Biochemist: The target is a bacterial S-adenosyl-L-methionine-dependent methyltransferase, with this sequence: MPDVNPAGTPDTTAIRTALWRALHVQVDAAPHVLEDELGMQLAAPDAHWRKRPDMDPEGTRGYRASIVGRARLIEDLVAARLANGVAQYVLLGAGLDTFAQRRPEIASRMDVYEVDHPDTQPWKRQRLADLGFREQEWLHFVAVDFEAGDSWRAQLVKAGFDAARPTVVASTG

The starting design is a 63-residue minibinder: MLKIEPSPDETKEDVKKEVKKIMKKILERADKQAKNGDKEAAEFVKKHLYEFLKNDIYIEPFN

Co-folded model of the target and the binder:
């Protein structure tokens, strides 16, 4: 076997979260709390992903609600904060989050910093390119290994973050 | 976790009011979901958002 893919893949939690967002859209009643099936497209799950034990529509109601409710509140707040001059948004452990791609009319008016592990960001960036999303000067991918003791604040500043400007920081899980 | 830094012209209370307004709109959306026959899902959204507001939202300077 000559081929070894050196690119990391997202962990199982990031994939599950993306699939739960998609499951919400597919099985919960309208109006949906969050319309995000893009994370699932990034993950490109097996065609039978709906049959996974952790995708049972009845058993995962609480988990889906937690994931989409939190994300919707964060995203709506980020959008509202822009009107108040808050134009930096930091997403810690971004995983397969897709705010920047789903809401470019908001995200492009700010600097968005996705902080995540260096093993997974190249994979996500390639998947976004495969789906037709271009790199954007306002969308910053900041590699941080929290276990190695790297300061995410220091890495943000190296990427252009201005600690003197008002900011929203979120971890979506 | 959600950490919000107030703008220079804002008090902490101004930001709290904004969060509550946004929360109210999301809860109203969940109520519409319940009316369309998914009452259990809407109740989970409400429960989680109240817990998130209580335990995971911080209004403070970034530094």
């Amino acid at each position: 076997m000559p081929d070894v893919n050196p690119a990391g893949t997202p962990d199982t939690t990031a994939i599950r979260t993306a699939l739960w967002r998609a499951l919400h859209v597919q099985v919960d009643a309208a109006p949906h709390v969050l319309e995000d099936e893009l994370g699932m497209q990034l993950a490109a799950p097996d065609a039978h992903w709906r049959k996974r034990p952790d995708m049972d529509p009845e058993g995962t109601r609480g988990y889906r609600a937690s994931i989409v409710g939190r994300a919707r509140l964060i995203e709506d707040l980020v959008a509202a904060r822009l009107a108040n001059g808050v134009a930096q948004y930091v997403l810690l452990g971004a995983g397969l989050d897709t705010f920047a791609q789903r809401r470019p009319e908001i995200a492009s008016r700010m600097d968005v910093y996705e902080v995540d592990h260096p093993d997974t960001q190249p994979w996500k960036r390639q998947r976004l390119a495969d789906l037709g999303f271009r790199e954007q000067e306002w969308l910053h991918f900041v590699a941080v290994d929290f276990e190695a003791g790297d300061s995410w604040r220091a890495q943000l500043v190296k990427a252009g973050f201005d600690a003197a400007r008002p900011t929203v920081v979120a971890s979506t899980g | 976790m959600l950490k919000i830094e107030p703008s220079p012209d804002e008090t902490k209370e101004d930001v709290k009011k904004e969060v509550k307004k946004i929360m109210k709109k999301i809860l109203e959306r969940a109520d519409k979901q319940a009316k369309n026959g998914d009452k259990e899902a809407a109740e989970f959204v409400k429960k989680h958002l109240y817990e998130f507001l209580k335990n995971d939202i911080y209004i403070e300077p970034f530094n």

Where does it sit?

Structural biologist: Its first strand pairs with target T167, V169 and S171. Its helices cover the target's hydrophobic L73, I74 and L77, bordered by R70, R72 and R81, and extend toward R61 and the loop from D28 to V33. All structures and outcomes here come from computation, not from experiment.

Biochemist: Would I regret ordering V15->Y with K32->V?

Structural biologist: Probably; predicted binding gets far worse. The valine at 32 rests on target P31 as the lysine does, and Y15 leans on target R81, which V15 only grazes. However, binder E5 loses target P166, and binder S7 its hydrogen bond to target N84. The bulky tyrosine may displace that stretch.

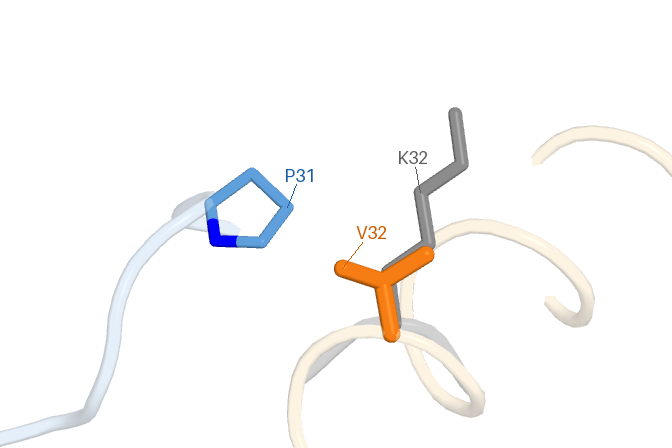
K32->V beside target P31, with the old side chain gray, the new one orange and the target blue. Each close-up shows one of several predicted models, with close polar atoms joined by dashes; the text follows the consensus of the predictions, so the two can differ.

Biochemist: How does the E18->I, V19->T variant compare with the current lead, still the starting design?

Structural biologist: It is predicted to bind more weakly. Binder E18 forms a salt bridge with target R81 and a hydrogen bond with N84, and both original residues lie against target L77. The replacements only skim the surface, so polar and hydrophobic contacts fade together.

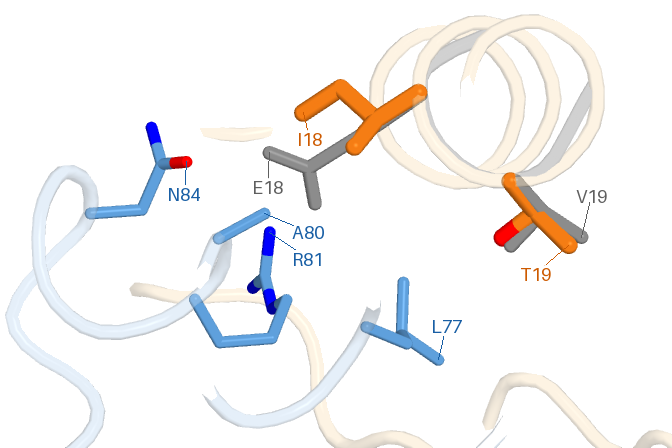
E18->I and V19->T with target L77, A80, R81 and N84.

Biochemist: Would E5->G, I26->D and D38->Y outcompete the current lead?

Structural biologist: No, that variant is expected to lose badly. G5 keeps the strand pairing but leaves target P166. Y38 trades a salt bridge to target R61 for a hydrogen bond to D28. Where I26 covers target R72 and L73, aspartate puts a charge against the leucine and near acidic D76, which is probably costly.

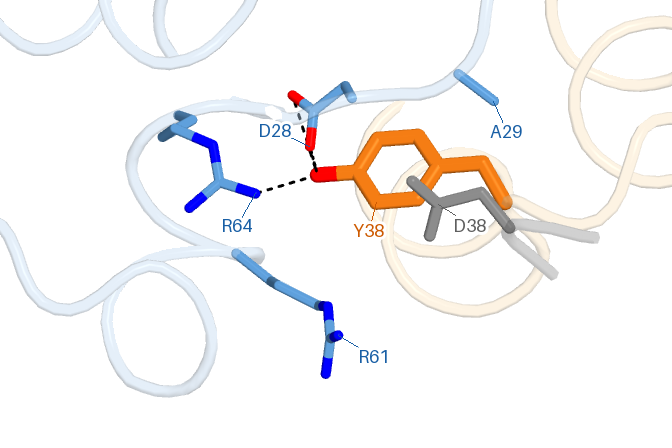
D38->Y with target D28, A29, R61 and R64.

Biochemist: Does the design bind better with K3->Q, I26->R and R29->L?

Structural biologist: No, far worse in the prediction. Q3 preserves the backbone bond to target V169, while L29 leaves target P31 and H32 for V33. R26 gains a salt bridge to target D76 but sits near positive R72. Position 26 may prefer a hydrophobe to either charge, though neither variant isolates it.

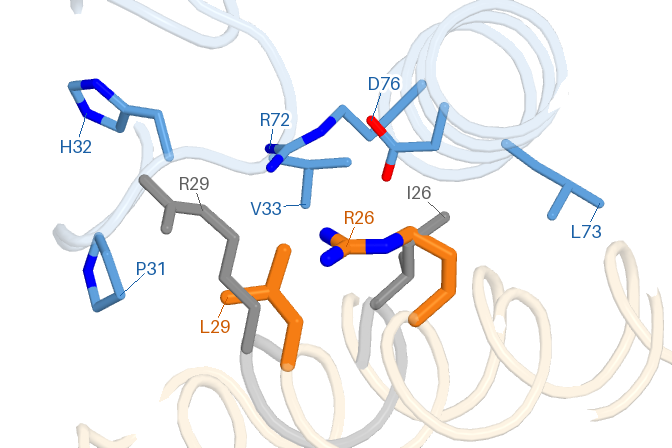
I26->R and R29->L with target P31, H32, V33, R72, L73 and D76.

Biochemist: Do V15->E and Q33->W strengthen binding?

Structural biologist: No, modelled binding gets much weaker. E15 turns a marginal contact with target R81 into a salt bridge, and W33 reaches target H24 and V33 while still bonding to A29. Losses elsewhere may outweigh that: binder I4, E5 and S7 let go of target L77, P166 and N84, respectively.

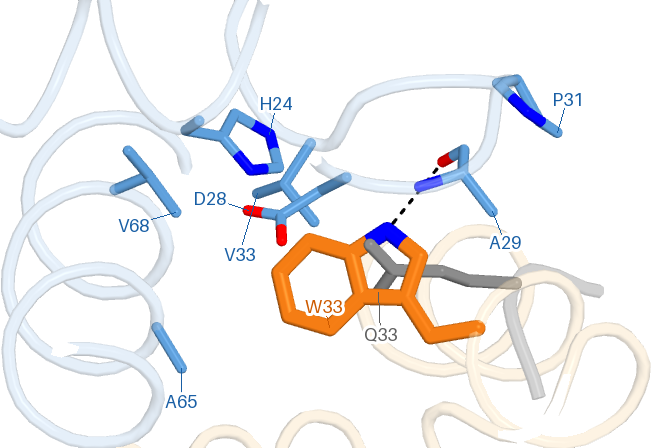
Q33->W with target H24, A29 and V33.

Biochemist: Is R29->P with F44->Y an order I'd regret?

Structural biologist: Probably; computed binding gets worse. Y44 covers target R61 and G62 just as phenylalanine does. P29 keeps target P31 but loses the arginine's packing and hydrogen bond with H32. Proline also lacks a backbone NH, so it may strain the binder's first helix.

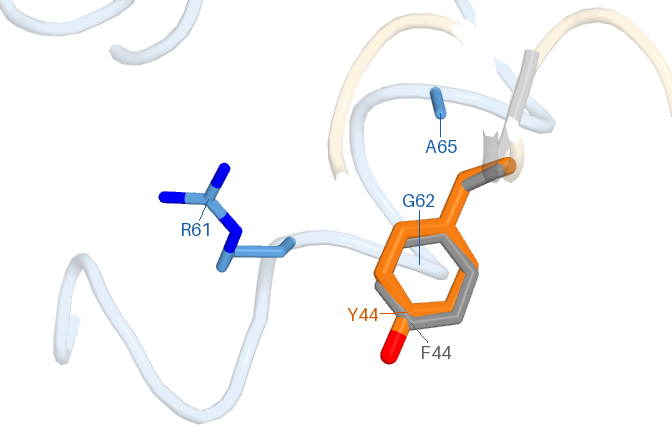
F44->Y with target R61, G62 and A65.

Biochemist: Describe how the K3->I, E5->Q, F44->M variant binds.

Structural biologist: About as well as the current lead, by prediction, so it isn't kept. I3 removes a positive charge near target R153 and packs against V169. Q5 retains the backbone bond to target T167, and M44 the contacts with target R61 and G62. Strand pairing uses the backbone, which may explain the tolerance at 3 and 5.

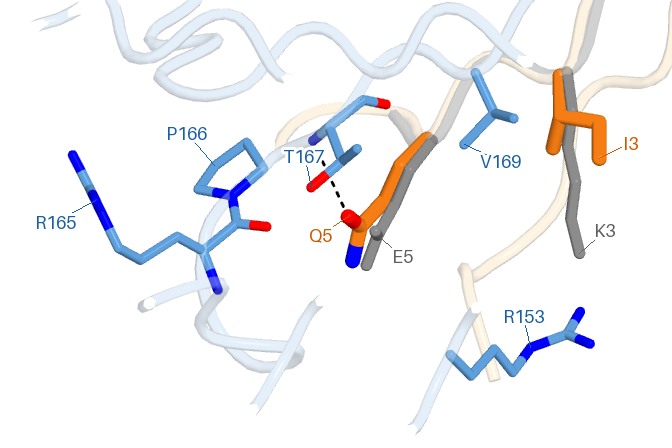
E5->Q and K3->I with target R153, P166, T167 and V169.

Biochemist: Would L2->I with L49->A beat the current lead to the target?

Structural biologist: No, it is predicted to fall far behind. I2 keeps target I74 and L77 and adds V168 and A170. But where binder L49 fills the space over target G69 and L73, alanine hardly reaches, and binder I22 loses L73 too. Poorer coverage of that leucine is a plausible cause.

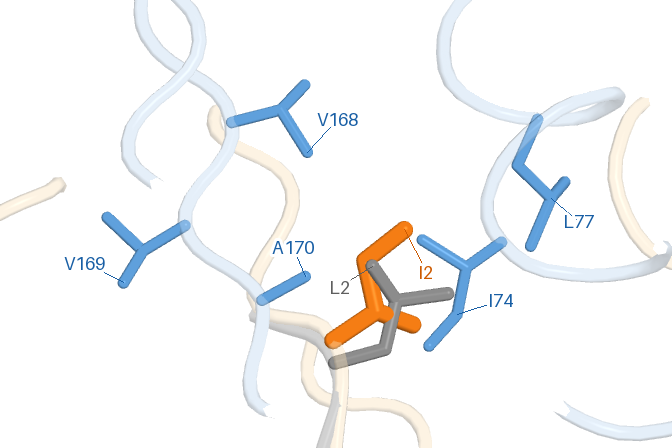
L2->I with target I74, L77, V168 and A170.

Biochemist: Is binding better with I22->T, D38->N and F62->Y?

Structural biologist: No, it is modelled as worse. T22 still meets target L73, D76 and L77, with less hydrophobic surface to offer. Neutral N38 gives up the salt bridge to target R61 and the hydrogen bond to A29. Y62 keeps the phenylalanine's partners and adds target A163, apparently without compensating.

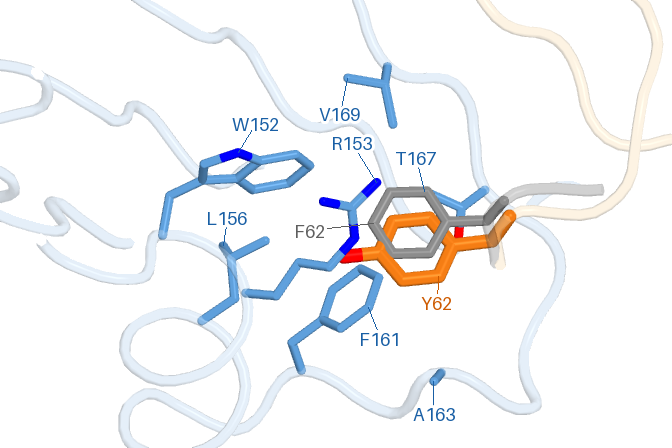
F62->Y with target W152, R153, F161 and A163.

Biochemist: Do R29->L and D38->W tighten the interaction?

Structural biologist: No, predicted binding weakens. L29 exchanges target H32 for V33. W38 spreads over target H24, D28, V33 and A65, but abandons the aspartate's bonds to A29 and R61. The added bulk seems a poor substitute for those polar links.

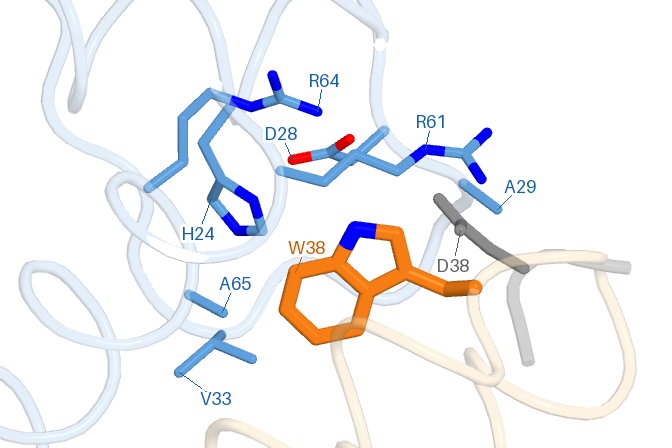
D38->W with target H24, D28, A29, V33, R61 and A65.

Biochemist: Would I regret ordering S7->T with A41->Q?

Structural biologist: No, predicted binding improves, and this becomes the current lead. Binder A41 scarcely reaches the target, whereas glutamine packs against target D28 and R61 and hydrogen-bonds to D28. T7 swaps a hydrogen bond to target N84 for packing against N84 and P166. Glutamine seems suited to that charged gap, though either replacement could be responsible.

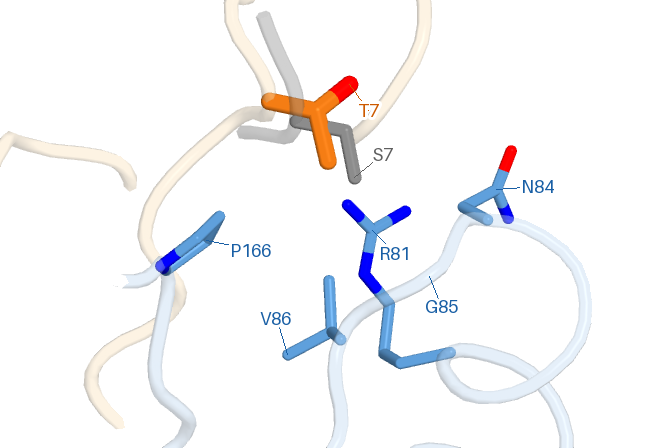
S7->T with target R81, N84 and P166.

Biochemist: How does K3->I with R29->F compare with that new lead?

Structural biologist: Its computed binding is about the same, so the lead stays. I3 again rests on target V169. F29 loses the hydrogen bond to target H32, but covers P31, H32 and V33 and removes a like charge near R72. Arginine therefore looks replaceable, perhaps provided contact with target H32 survives.

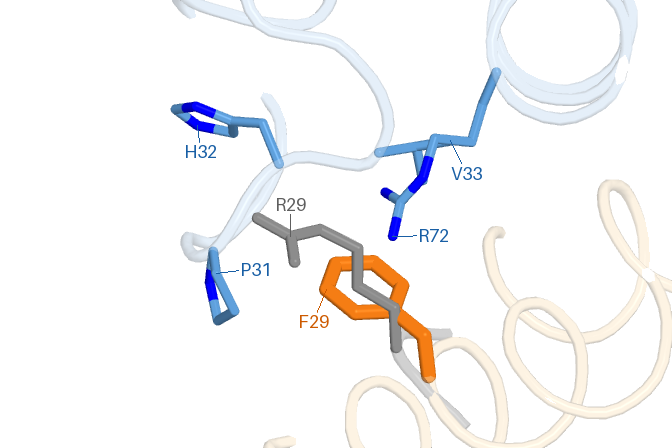
R29->F with target P31, H32, V33 and R72.

Biochemist: Would E18->I with F62->Y outcompete the current lead?

Structural biologist: Plausibly not; they are predicted to be evenly matched. I18 loses the salt bridge to target R81, and Y62 leaves the patch around target W152 and F161 without settling elsewhere. Binder Q41 gains hydrogen bonds to target R61, but the contacts don't really explain why the losses cost so little.

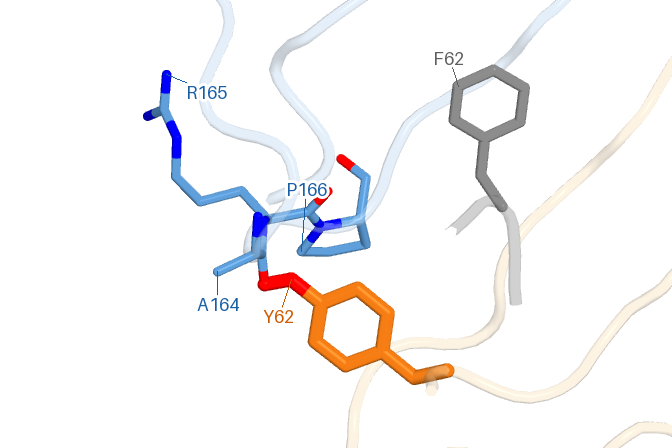
F62->Y with target A164, R165 and P166, the old binder laid onto the new pose.

Biochemist: Does it bind better with K3->L, Q33->M and D56->E?

Structural biologist: Yes, better in the prediction, and all three join the current lead. L3 packs against target V169 and removes the lysine's charge near R153. M33 rests on target A29 instead of hydrogen-bonding to it. Binder D56 has no stable partner, while the longer glutamate forms a salt bridge with target R70. Their contributions can't be separated.

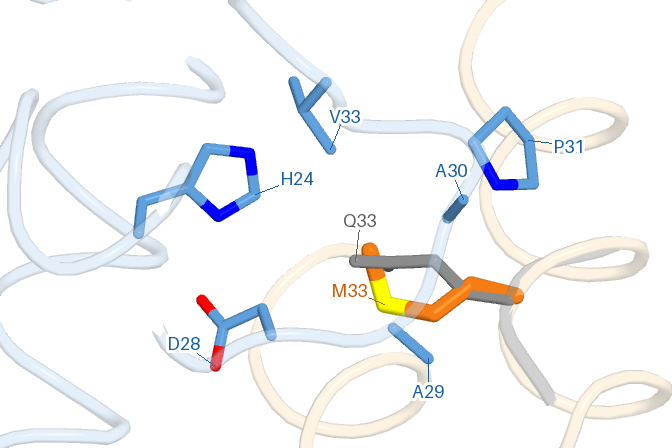
Q33->M with target D28, A29, A30 and P31.

Biochemist: Do E5->Q, M33->N and F62->Y strengthen binding?

Structural biologist: No, it is expected to weaken. Q5 maintains the strand pairing, but N33 leaves target A29 to bond with the backbone of P31, and Y62 moves from the target's W152 patch to R165. Binder Q41 also loses its hydrogen bonds to target R61. Any of these losses might contribute.

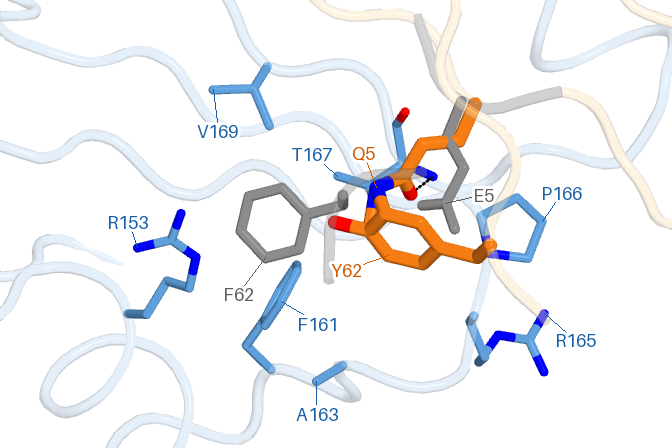
E5->Q and F62->Y with target R153, F161, R165, P166 and T167.

Biochemist: Would I be sorry to order T7->H, Q41->W and N63->Y?

Structural biologist: Probably; predicted binding drops sharply. H7 loses target P166, while Y63 gains packing against target R153 and A163. W41 touches a broader surface, including target H24, V33 and V68, but lacks the glutamine's hydrogen bonds to R61. Binder D38 also loses target A29, suggesting that the large ring crowds this corner.

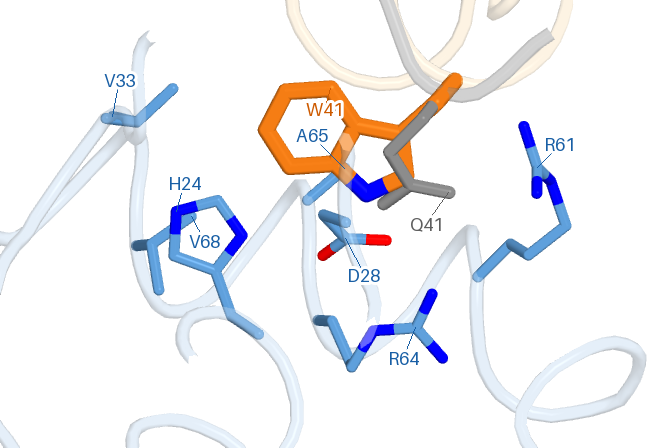
Q41->W with target H24, D28, V33, R61, A65 and V68.

Biochemist: Describe the M1->L, F44->L variant against the current lead.

Structural biologist: It is modelled to bind about equally and isn't carried forward. L1 keeps the backbone bond to target S171. L44 holds target R61 but loses G62, while binder H48 shifts from target G62 toward A65. Both positions appear to accept another hydrophobic side chain.

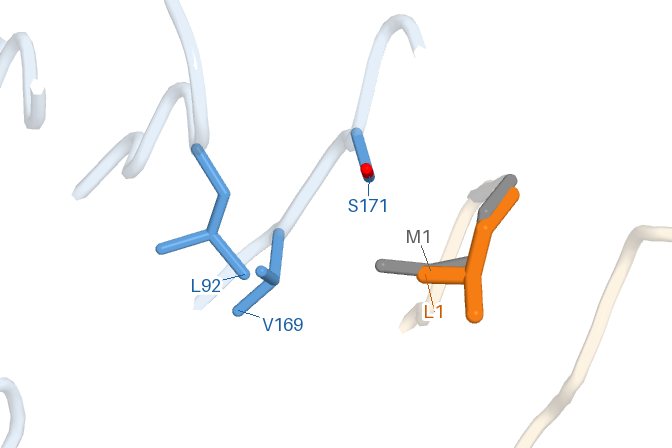
M1->L with target L92, V169 and S171.

Biochemist: Would L2->R with L49->Y outcompete the current lead?

Structural biologist: No, it is expected to lose by a wide margin. R2 keeps target I74 and bonds to the backbone of S171, but gives up L77. Y49 keeps target G69 and loses L73. A charge and a larger ring probably fit this hydrophobic face less well than the leucines.

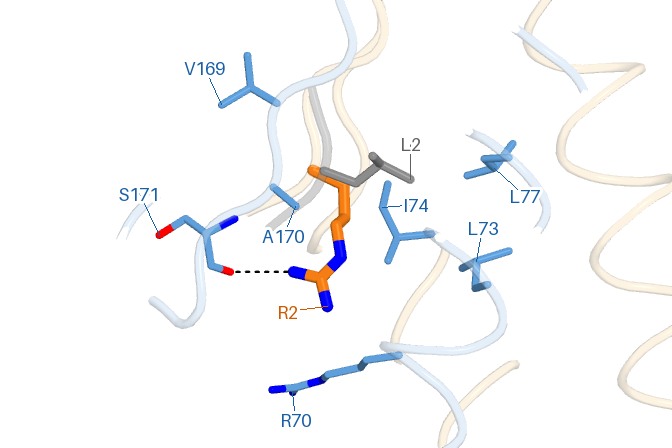
L2->R with target I74, L77 and S171.

Biochemist: Is binding better with I4->D, E10->L and F52->W?

Structural biologist: No, it is computed to be far worse. D4 leaves target L77 and R81 for T167, and L10 cannot form the salt bridge to target R81. W52 retains target L73 but loses R70 and I74. Binder E5 also loses its backbone bond to target T167, so the paired strand may be fraying.

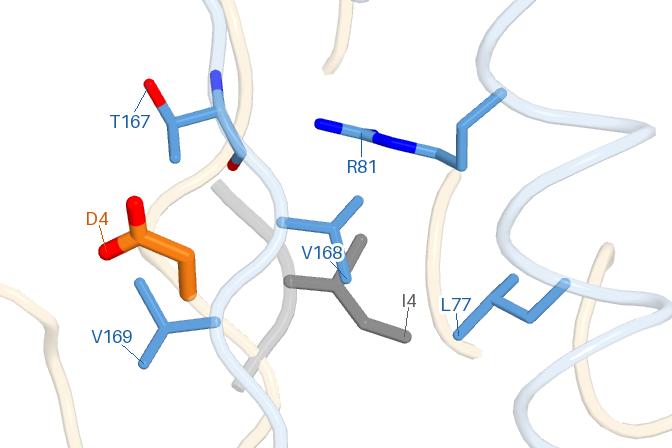
I4->D with target L77, R81 and T167.

Biochemist: Which design comes out best overall?

Structural biologist: The one carrying K3->L, S7->T, Q33->M, A41->Q and D56->E. It is predicted to bind better than the start, with a confidently modelled interface. Its sequence is: MLLIEPTPDETKEDVKKEVKKIMKKILERADKMAKNGDKEQAEFVKKHLYEFLKNEIYIEPFN

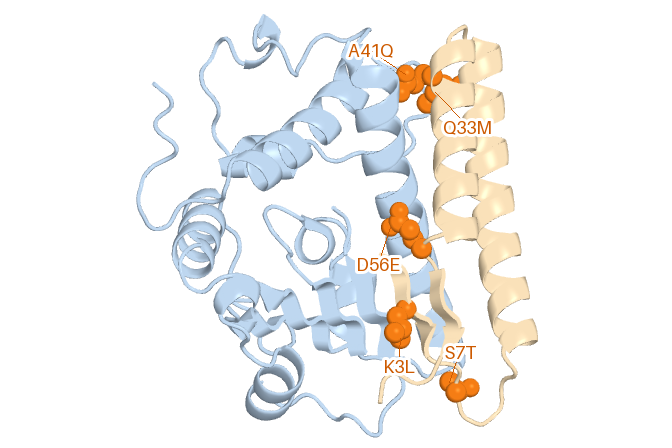
The final complex, with the target pale blue, the binder pale orange and side chains that differ from the start as orange spheres.

Biochemist: So what does this target want from a binder?

Structural biologist: Replacements always come in groups here, so single-position preferences are inferences. The predictions favor a strand paired with target T167 to S171, and a hydrophobic cover for target L73, I74 and L77, supplied by binder L2, I4, I22, I26, L49 and F52. Around it, they favor acids facing arginines: binder E10 toward target R81, binder D38 toward target R61, and binder E56 toward target R70.

The gains come with moderately sized side chains: leucine at 3 on target V169, threonine at 7 on target P166, methionine at 33 on target A29, and glutamine at 41 between target D28 and R61. Binder positions 1 and 44 tolerate some hydrophobic alternatives, while the evidence at 18 and 62 is mixed.

The predictions disfavor variants with charges at binder positions 2, 4 or 26, proline at 29, or alanine or tyrosine at 49. They also disfavor those with large aromatics at 33, 38 or 41, even when the rings touch more of the target.